# Shaping a minibinder against a phage transglycosylase SLT domain protein

The target is a transglycosylase SLT domain-containing protein from an uncultured Caudovirales phage.

Target sequence: MVVSIVTSLFTQAINPTPAIPELVIYKERPPLMQVDHKELARELLSKKDFKCFSYVMSKESAWKNKKNPHSSAAGVGQLLDSTYENLGMKRSKSEVAQTIAALAYIGRKYGNGGACAAALHFRKFNWY

Starting binder sequence: MTIEELALRFNRLDDKADQVRALVAQALAESGADPNAEVDVFFTDDFGLGVWYNESDFTPENLAKLERDLQKLS

The predicted pose of the binder on its target:
């Protein structure tokens, strides 16, 4: 289970293995069932944690890839360059990758308190 | 898998998507195709990456090369 402190996943655990091909060439144009980053977060989190996480993402960015004009904060999660450095990640233009990085940041900073601890912090201090 | 491992996977996939787009664009250009030829690069439901392009936009030589190059990224 990818998010072991949250039980919001559907009926099966996320289990990507190194043996699973990461790139597939499609012969026919697939219907656009693109992964939506907000819906992905809803799938990964419990209802309670999603509401808390969504509160923060709504306040930080309206769930959009935006740039803060006053700092390195950018993206759906408004993460700093230093946050990406600490996570060992490159900053991404992909809203999916940005959303998952914000979840990883919350997990690292708030531990068992998770997204709702982040939301409480944001309510008090206007940042998480 | 942990959320941090998933985040690293998406970070790697995003970088790979840029590489896929570059390879497809190069093969289209070498084939003399319309620079606006349709290409879809997207995340899949199983946390992988998908690509679609119209094979008729490529010469057979460039299509074969493209697919070998894409196989290396797999």
């Amino acid at each position: 289970m990818v998010v072991s402190i949250v039980t919001s996943l559907f009926t099966q655990a996320i289990n990507p293995t190194p043996a699973i091909p990461e790139l597939v060439i499609y012969k026919e144009r697939p219907p656009l069932m693109q992964v939506d980053h907000k819906e992905l977060a809803r799938e990964l989190l419990s209802k309670k944690d999603f509401k808390c996480f969504s509160y923060v993402m709504s306040k930080e960015s309206a769930w959009k890839n935006k740039k803060n004009p006053h700092s390195s904060a950018a993206g759906v999660g408004q993460l700093l360059d230093s946050t990406y450095e600490n996570l060992g990640m490159k900053r991404s233009k992909s809203e999916v990758a940005q959303t998952i990085a914000a979840l990883a940041y919350i997990g690292r900073k708030y531990g068992n308190g998770g997204a709702c601890a982040a939301a409480l912090h944001f309510r008090k201090f206007n940042w998480y | 898998m942990t959320i941090e491992e998933l985040a690293l996977r998406f970070n790697r996939l995003d970088d790979k998507a840029d590489q896929v787009r570059a390879l497809v664009a190069q093969a289209l250009a070498e084939s003399g195709a319309d620079p606006n030829a349709e290409v879809d690069v997207f995340f899949t439901d199983d946390f992988g990456l998908g690509v679609w392009y119209n094979e008729s936009d490529f010469t057979p030589e460039n299509l074969a090369k493209l697919e070998r190059d894409l196989q290396k990224l797999s």

All structures here are predicted, and every judgement about binding is computed from their interfaces rather than measured.

## The first helix and the first strand

Q: Binder D14, in the first helix, hydrogen-bonds to target S92. What does D14K do?

A: It is predicted to boost binding, and the variant becomes the parent sequence. K14 rests against target A97 and the pose shifts: binder I3 gains target L45 and G107 but loses A104, while binder A7 leaves M89 and I100. The benefit may come from this reseating of the helix as much as from the lysine's own contact.

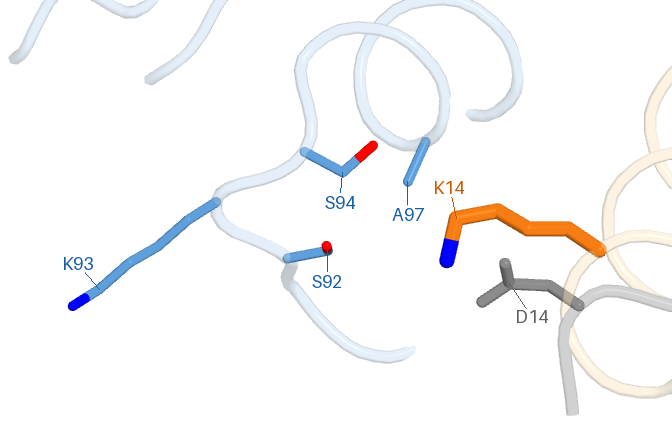
D14K, with the old side chain gray, the new one orange, and target S92, K93, S94 and A97 blue. Here and below, any dashes link polar atoms that lie close in one sampled model; the discussion ignores those that don't recur across predictions.

Q: Binder V41, in the first strand, only grazes target S4. How does V41R fare?

A: It is far less likely to bind, by the model, which finds no reliable pose. So faint a contact hardly explains this. Valine favors strands and may support the binder's own fold.

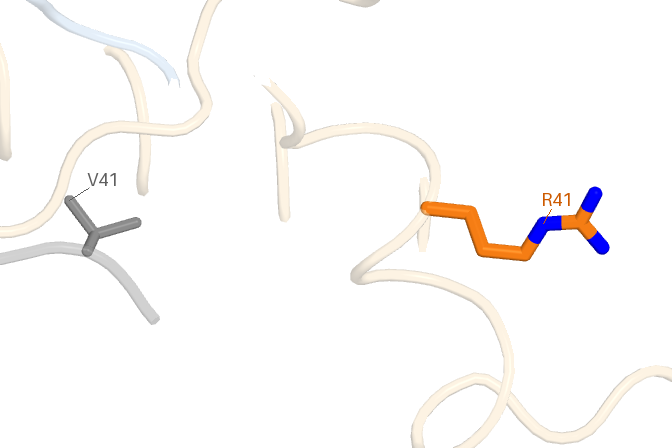
V41R laid onto the parent's pose, with no target residue near enough to draw.

Q: Binder K14 lies against target A97. What comes of K14M, which keeps a long side chain without the charge?

A: The variant badly underperforms in silico, so K14 stays. M14 touches target K90, S92 and A97, but the pose moves and binder I3 loses L45 and G107. Those contacts came with lysine and are absent with both aspartate and methionine, suggesting that position 14 influences how the whole helix sits.

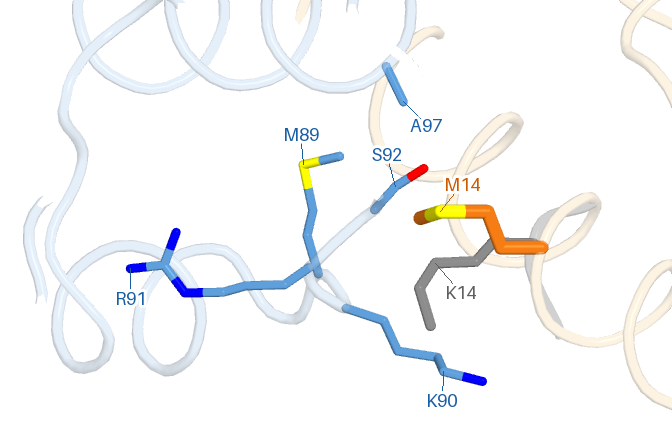
K14M with the old binder laid onto the new pose, beside target M89, K90, R91, S92 and A97.

Q: Binder F42, in the first strand, nestles among target S4, V6, Y26, P30 and L32. What is the effect of F42Y?

A: It is expected to hurt greatly, and no dependable complex emerges. Tyrosine adds only a hydroxyl, but this largely nonpolar site may offer it neither room nor a hydrogen-bond partner.

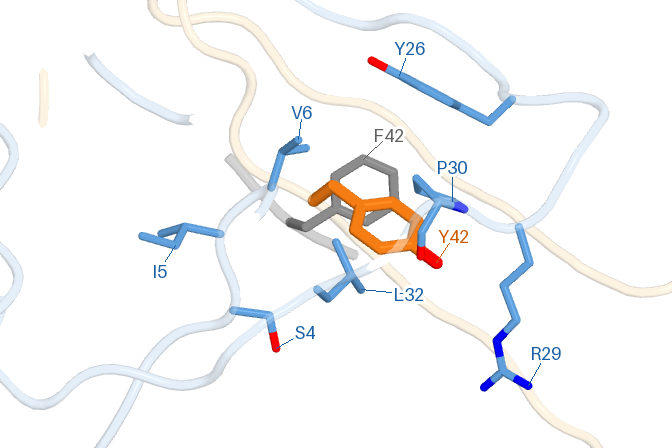
F42Y laid onto the parent's pose, among target S4, V6, Y26, P30 and L32.

Q: On the same strand, binder D40 forms a salt bridge with target R29 and touches L32. What happens with D40W?

A: Predicted binding diminishes sharply, with no trustworthy pose. Tryptophan removes the charge that pairs with R29 and adds considerable bulk, and either could be responsible.

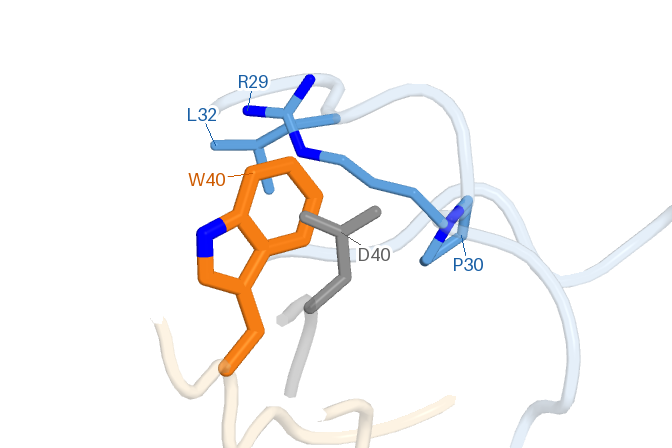
D40W near target R29, P30 and L32.

Q: The parent sequence still has D40 beside target R29 and L32. What about the more compact D40L?

A: This variant is also predicted to bind far more weakly. L40 touches target R29, P30 and L32, but the salt bridge is gone, and binder F42 and F43 lose target S4 and V3. Both replacements remove the negative charge, which probably matters more here than nonpolar contact.

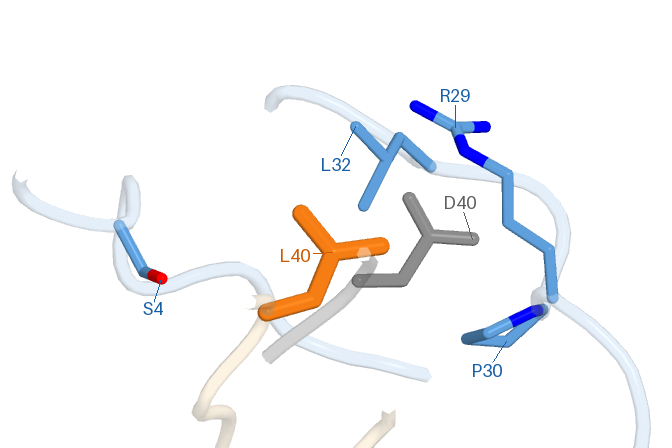
D40L with target S4, R29, P30 and L32.

## Charged positions along the interface

Q: Binder R12, in the first helix, makes a salt bridge with target E22. How does R12K compare?

A: It is much less likely to bind, by the model, and cannot be placed with confidence. The charge is unchanged, so arginine's longer reach or its broad hydrogen-bonding tip may be what counts.

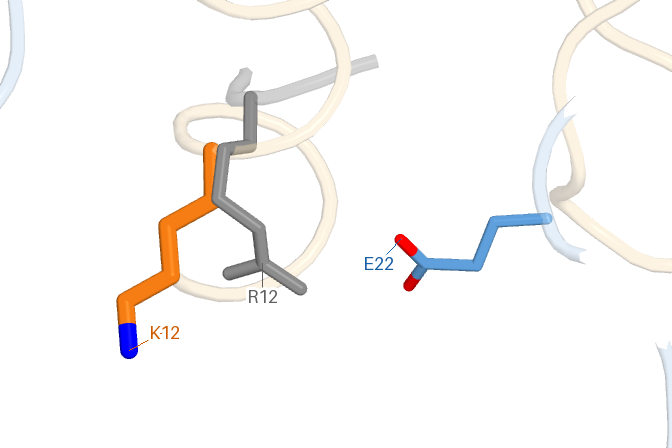
R12K beside target E22.

Q: Binder E55, in a loop, forms a salt bridge with target K27. Where does E55I lead?

A: To a variant that underperforms heavily in silico, with no credible pose. Isoleucine cannot pair with the lysine's charge, and its branched, oily side chain may also suit the loop poorly.

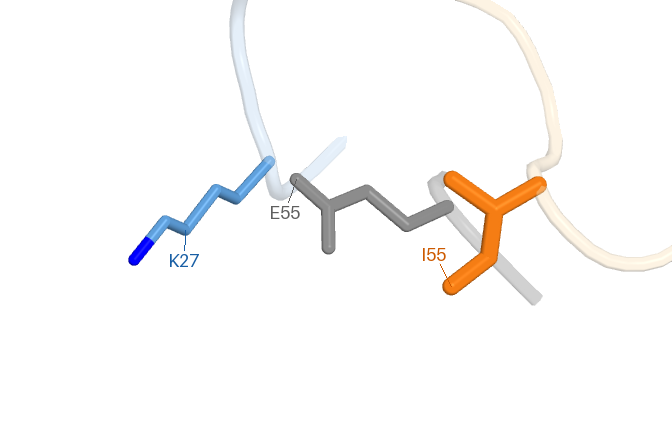
E55I beside target K27.

Q: Binder E4, early in the first helix, lies against target G107 and R108 and forms a salt bridge with the latter. What does E4R bring?

A: A steep fall in predicted binding, and the complex no longer takes a reliable shape. Reversing the charge would set arginine against arginine, probably turning attraction into repulsion.

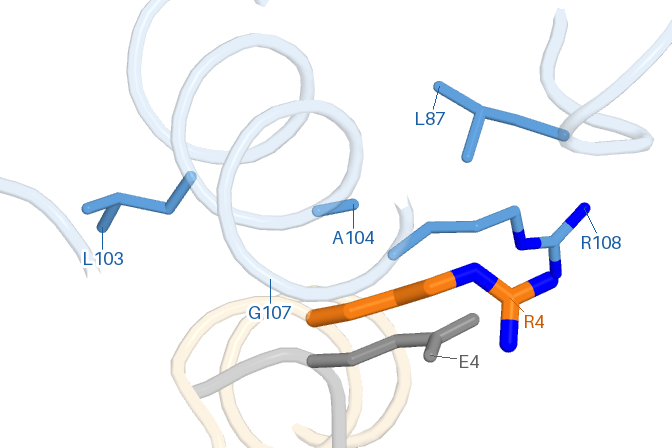
E4R laid onto the parent's pose, near target L103, A104, G107 and R108.

## Uncharged side chains in and around the strands

Q: Binder F47, in the loop between the strands, makes only glancing contact with target L44. What follows from F47G?

A: The change is expected to hurt severely, and the model settles on no convincing pose. The light contact does not account for that. Losing the ring and gaining glycine's flexibility may unsettle the loop that positions the strands.

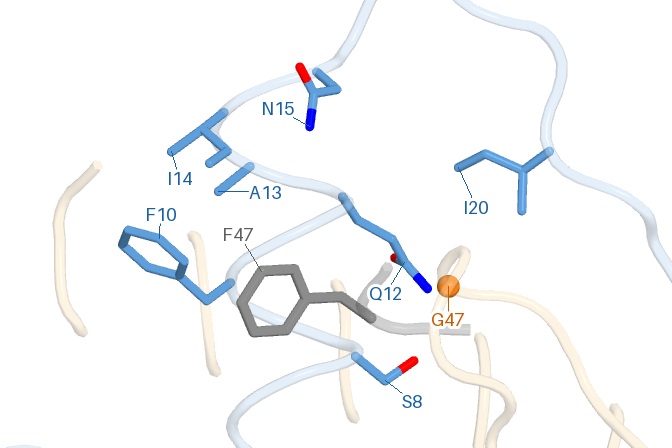
F47G with target residues including F10, A13, I14 and I20.

Q: Binder W52, in the second strand, lies across target Y26, E28 and R29. How does W52Y turn out?

A: It is predicted to bind much more weakly, and its placement is uncertain. Tyrosine is still aromatic, but its smaller ring may not cover this stretch as tryptophan does.

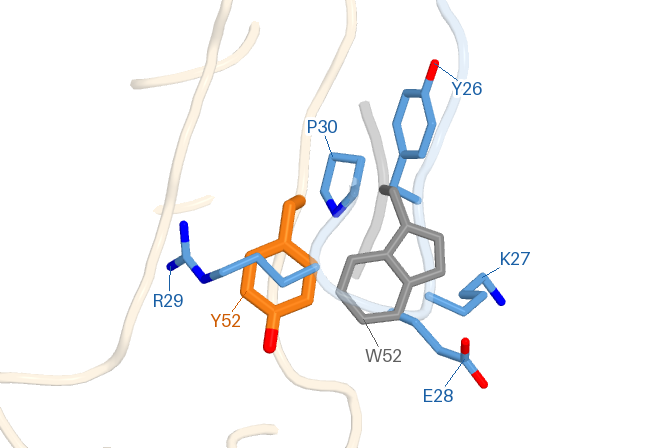
W52Y with target Y26, K27, E28, R29 and P30.

Q: Binder V20, in the first helix, touches target L23, as do L49 and V51 of the binder's second strand. What does V20M do?

A: The model rates it far less likely to bind and gives no firm pose. Both residues are nonpolar, so shape is the likelier issue: the longer methionine may crowd the cluster around L23.

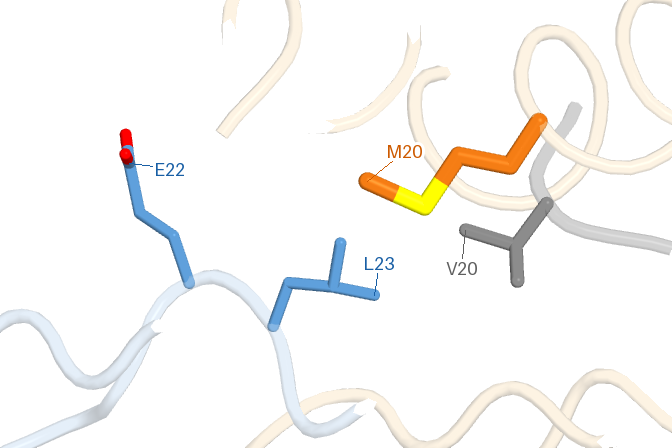
V20M near target E22 and L23.

Q: Binder T44, in the first strand, rests on target Y26. What results from T44V?

A: The variant outperforms the parent sequence in silico and replaces it, carrying K14 along. V44 lies against target V6. Elsewhere, binder I3 gains target D49, while binder R9 loses its salt bridge with target E22. Valine keeps threonine's branched shape but swaps the hydroxyl for a methyl, which plausibly suits a nonpolar neighbor better.

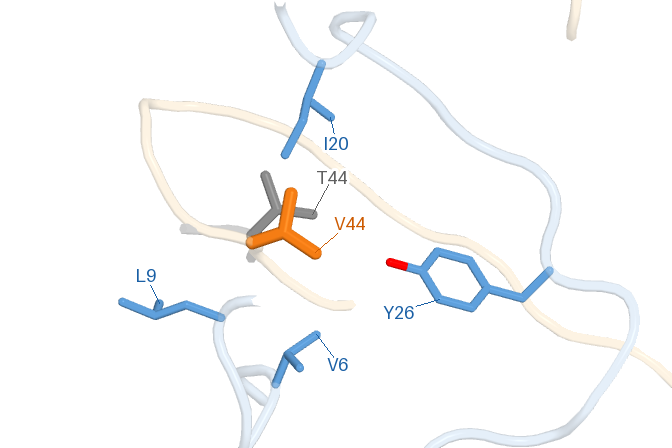
T44V with target V6, L9, I20 and Y26.

## Side chains on the two helices

Q: Binder E67, in the second helix, leans on target I25. How does E67L perform?

A: It is predicted to diminish binding greatly. L67 only brushes I25, and binder I3, L13 and K14 lose target D49, E22 and V96, respectively. Those distant losses have no clear explanation, but a nonpolar neighbor evidently does not guarantee that leucine will fit.

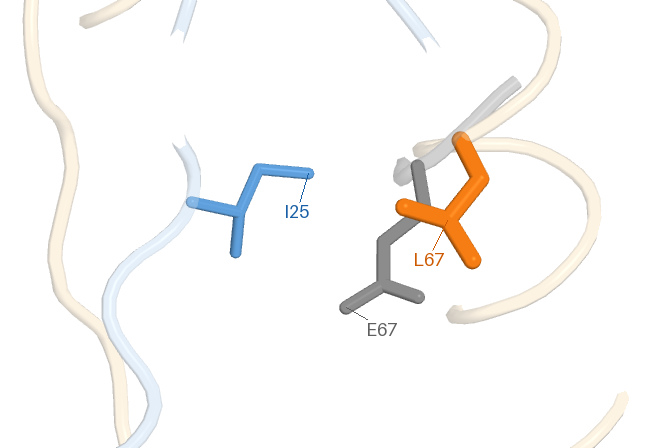
E67L beside target I25.

Q: Binder I3, at the start of the first helix, sits among target L45, D49, L103, G107 and G114. What is the outcome of I3Q?

A: It is expected to hurt a great deal, leaving no dependable pose. Glutamine would put a polar amide against the target's leucines, probably without the hydrogen bonds needed to repay its burial.

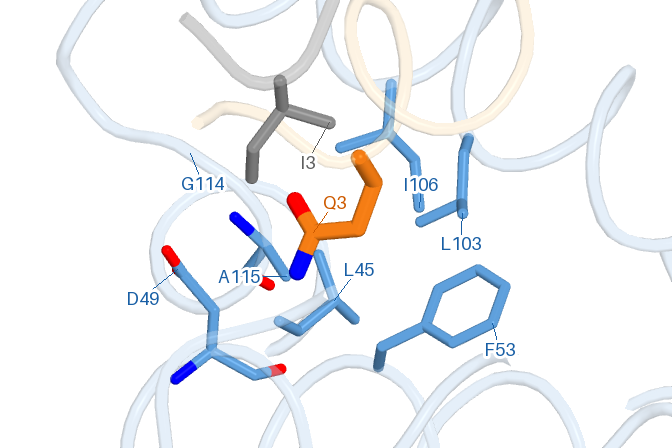
I3Q laid onto the parent's pose, among target L45, D49, F53, L103 and G114.

Q: Binder V20 still touches target L23. What does V20M do now that the parent sequence includes V44?

A: Again it falls far short in silico, with no reliable pose, and V20 is kept. The same result in both backgrounds supports the inference that this spot suits a compact side chain.

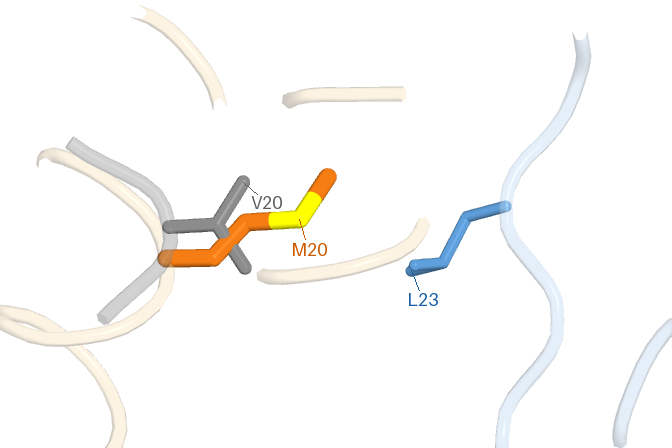
V20M beside target L23.

## The interface as a whole

The best design is the starting binder with D14K+T44V. It is predicted to bind far more tightly than the start, and its interface is modelled with confidence.

Final binder sequence: MTIEELALRFNRLKDKADQVRALVAQALAESGADPNAEVDVFFVDDFGLGVWYNESDFTPENLAKLERDLQKLS

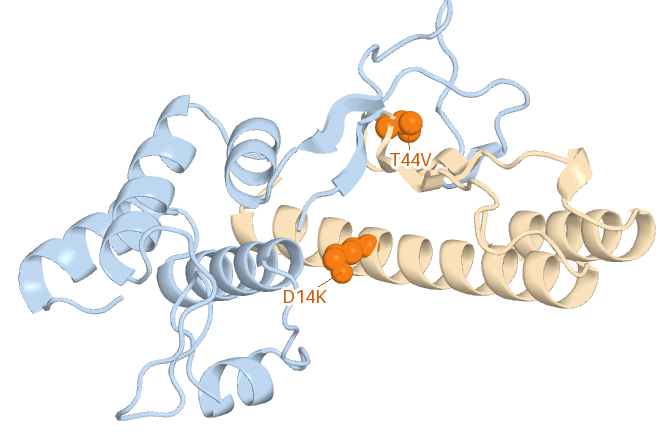
The final complex, with the target pale blue, the binder pale orange, and the changed side chains K14 and V44 as orange spheres.

What the predictions favor is a binder that pairs its strands with the target's and lays a helix against the target's helices. Binder F43 makes backbone hydrogen bonds with target S4 and V6, while binder L49 and V51 do so with target E22, V24 and Y26. Around these strands, the preferred binder side chains are phenylalanine at 42, valine at 44 against target V6, tryptophan at 52, and a compact valine at 20 against target L23. On the helix, the model favors nonpolar isoleucine at 3, between target L45 and L103, and lysine at 14, which ends up against target V96. Binder L6, A7 and F10 add nonpolar contact, though they were never varied.

The predictions also favor matched charges: binder E4 with target R108, D40 with R29, and E55 with K27. Binder R12, which paired with target E22 when it was tested, is preferred over lysine. The things to avoid are removing or reversing those charges, putting polar groups at binder positions 3 and 42, and assuming that a similar side chain will serve equally well. Binder V41, F47 and E67 are also best kept, since replacing each is predicted to be very costly despite its modest contact with the target.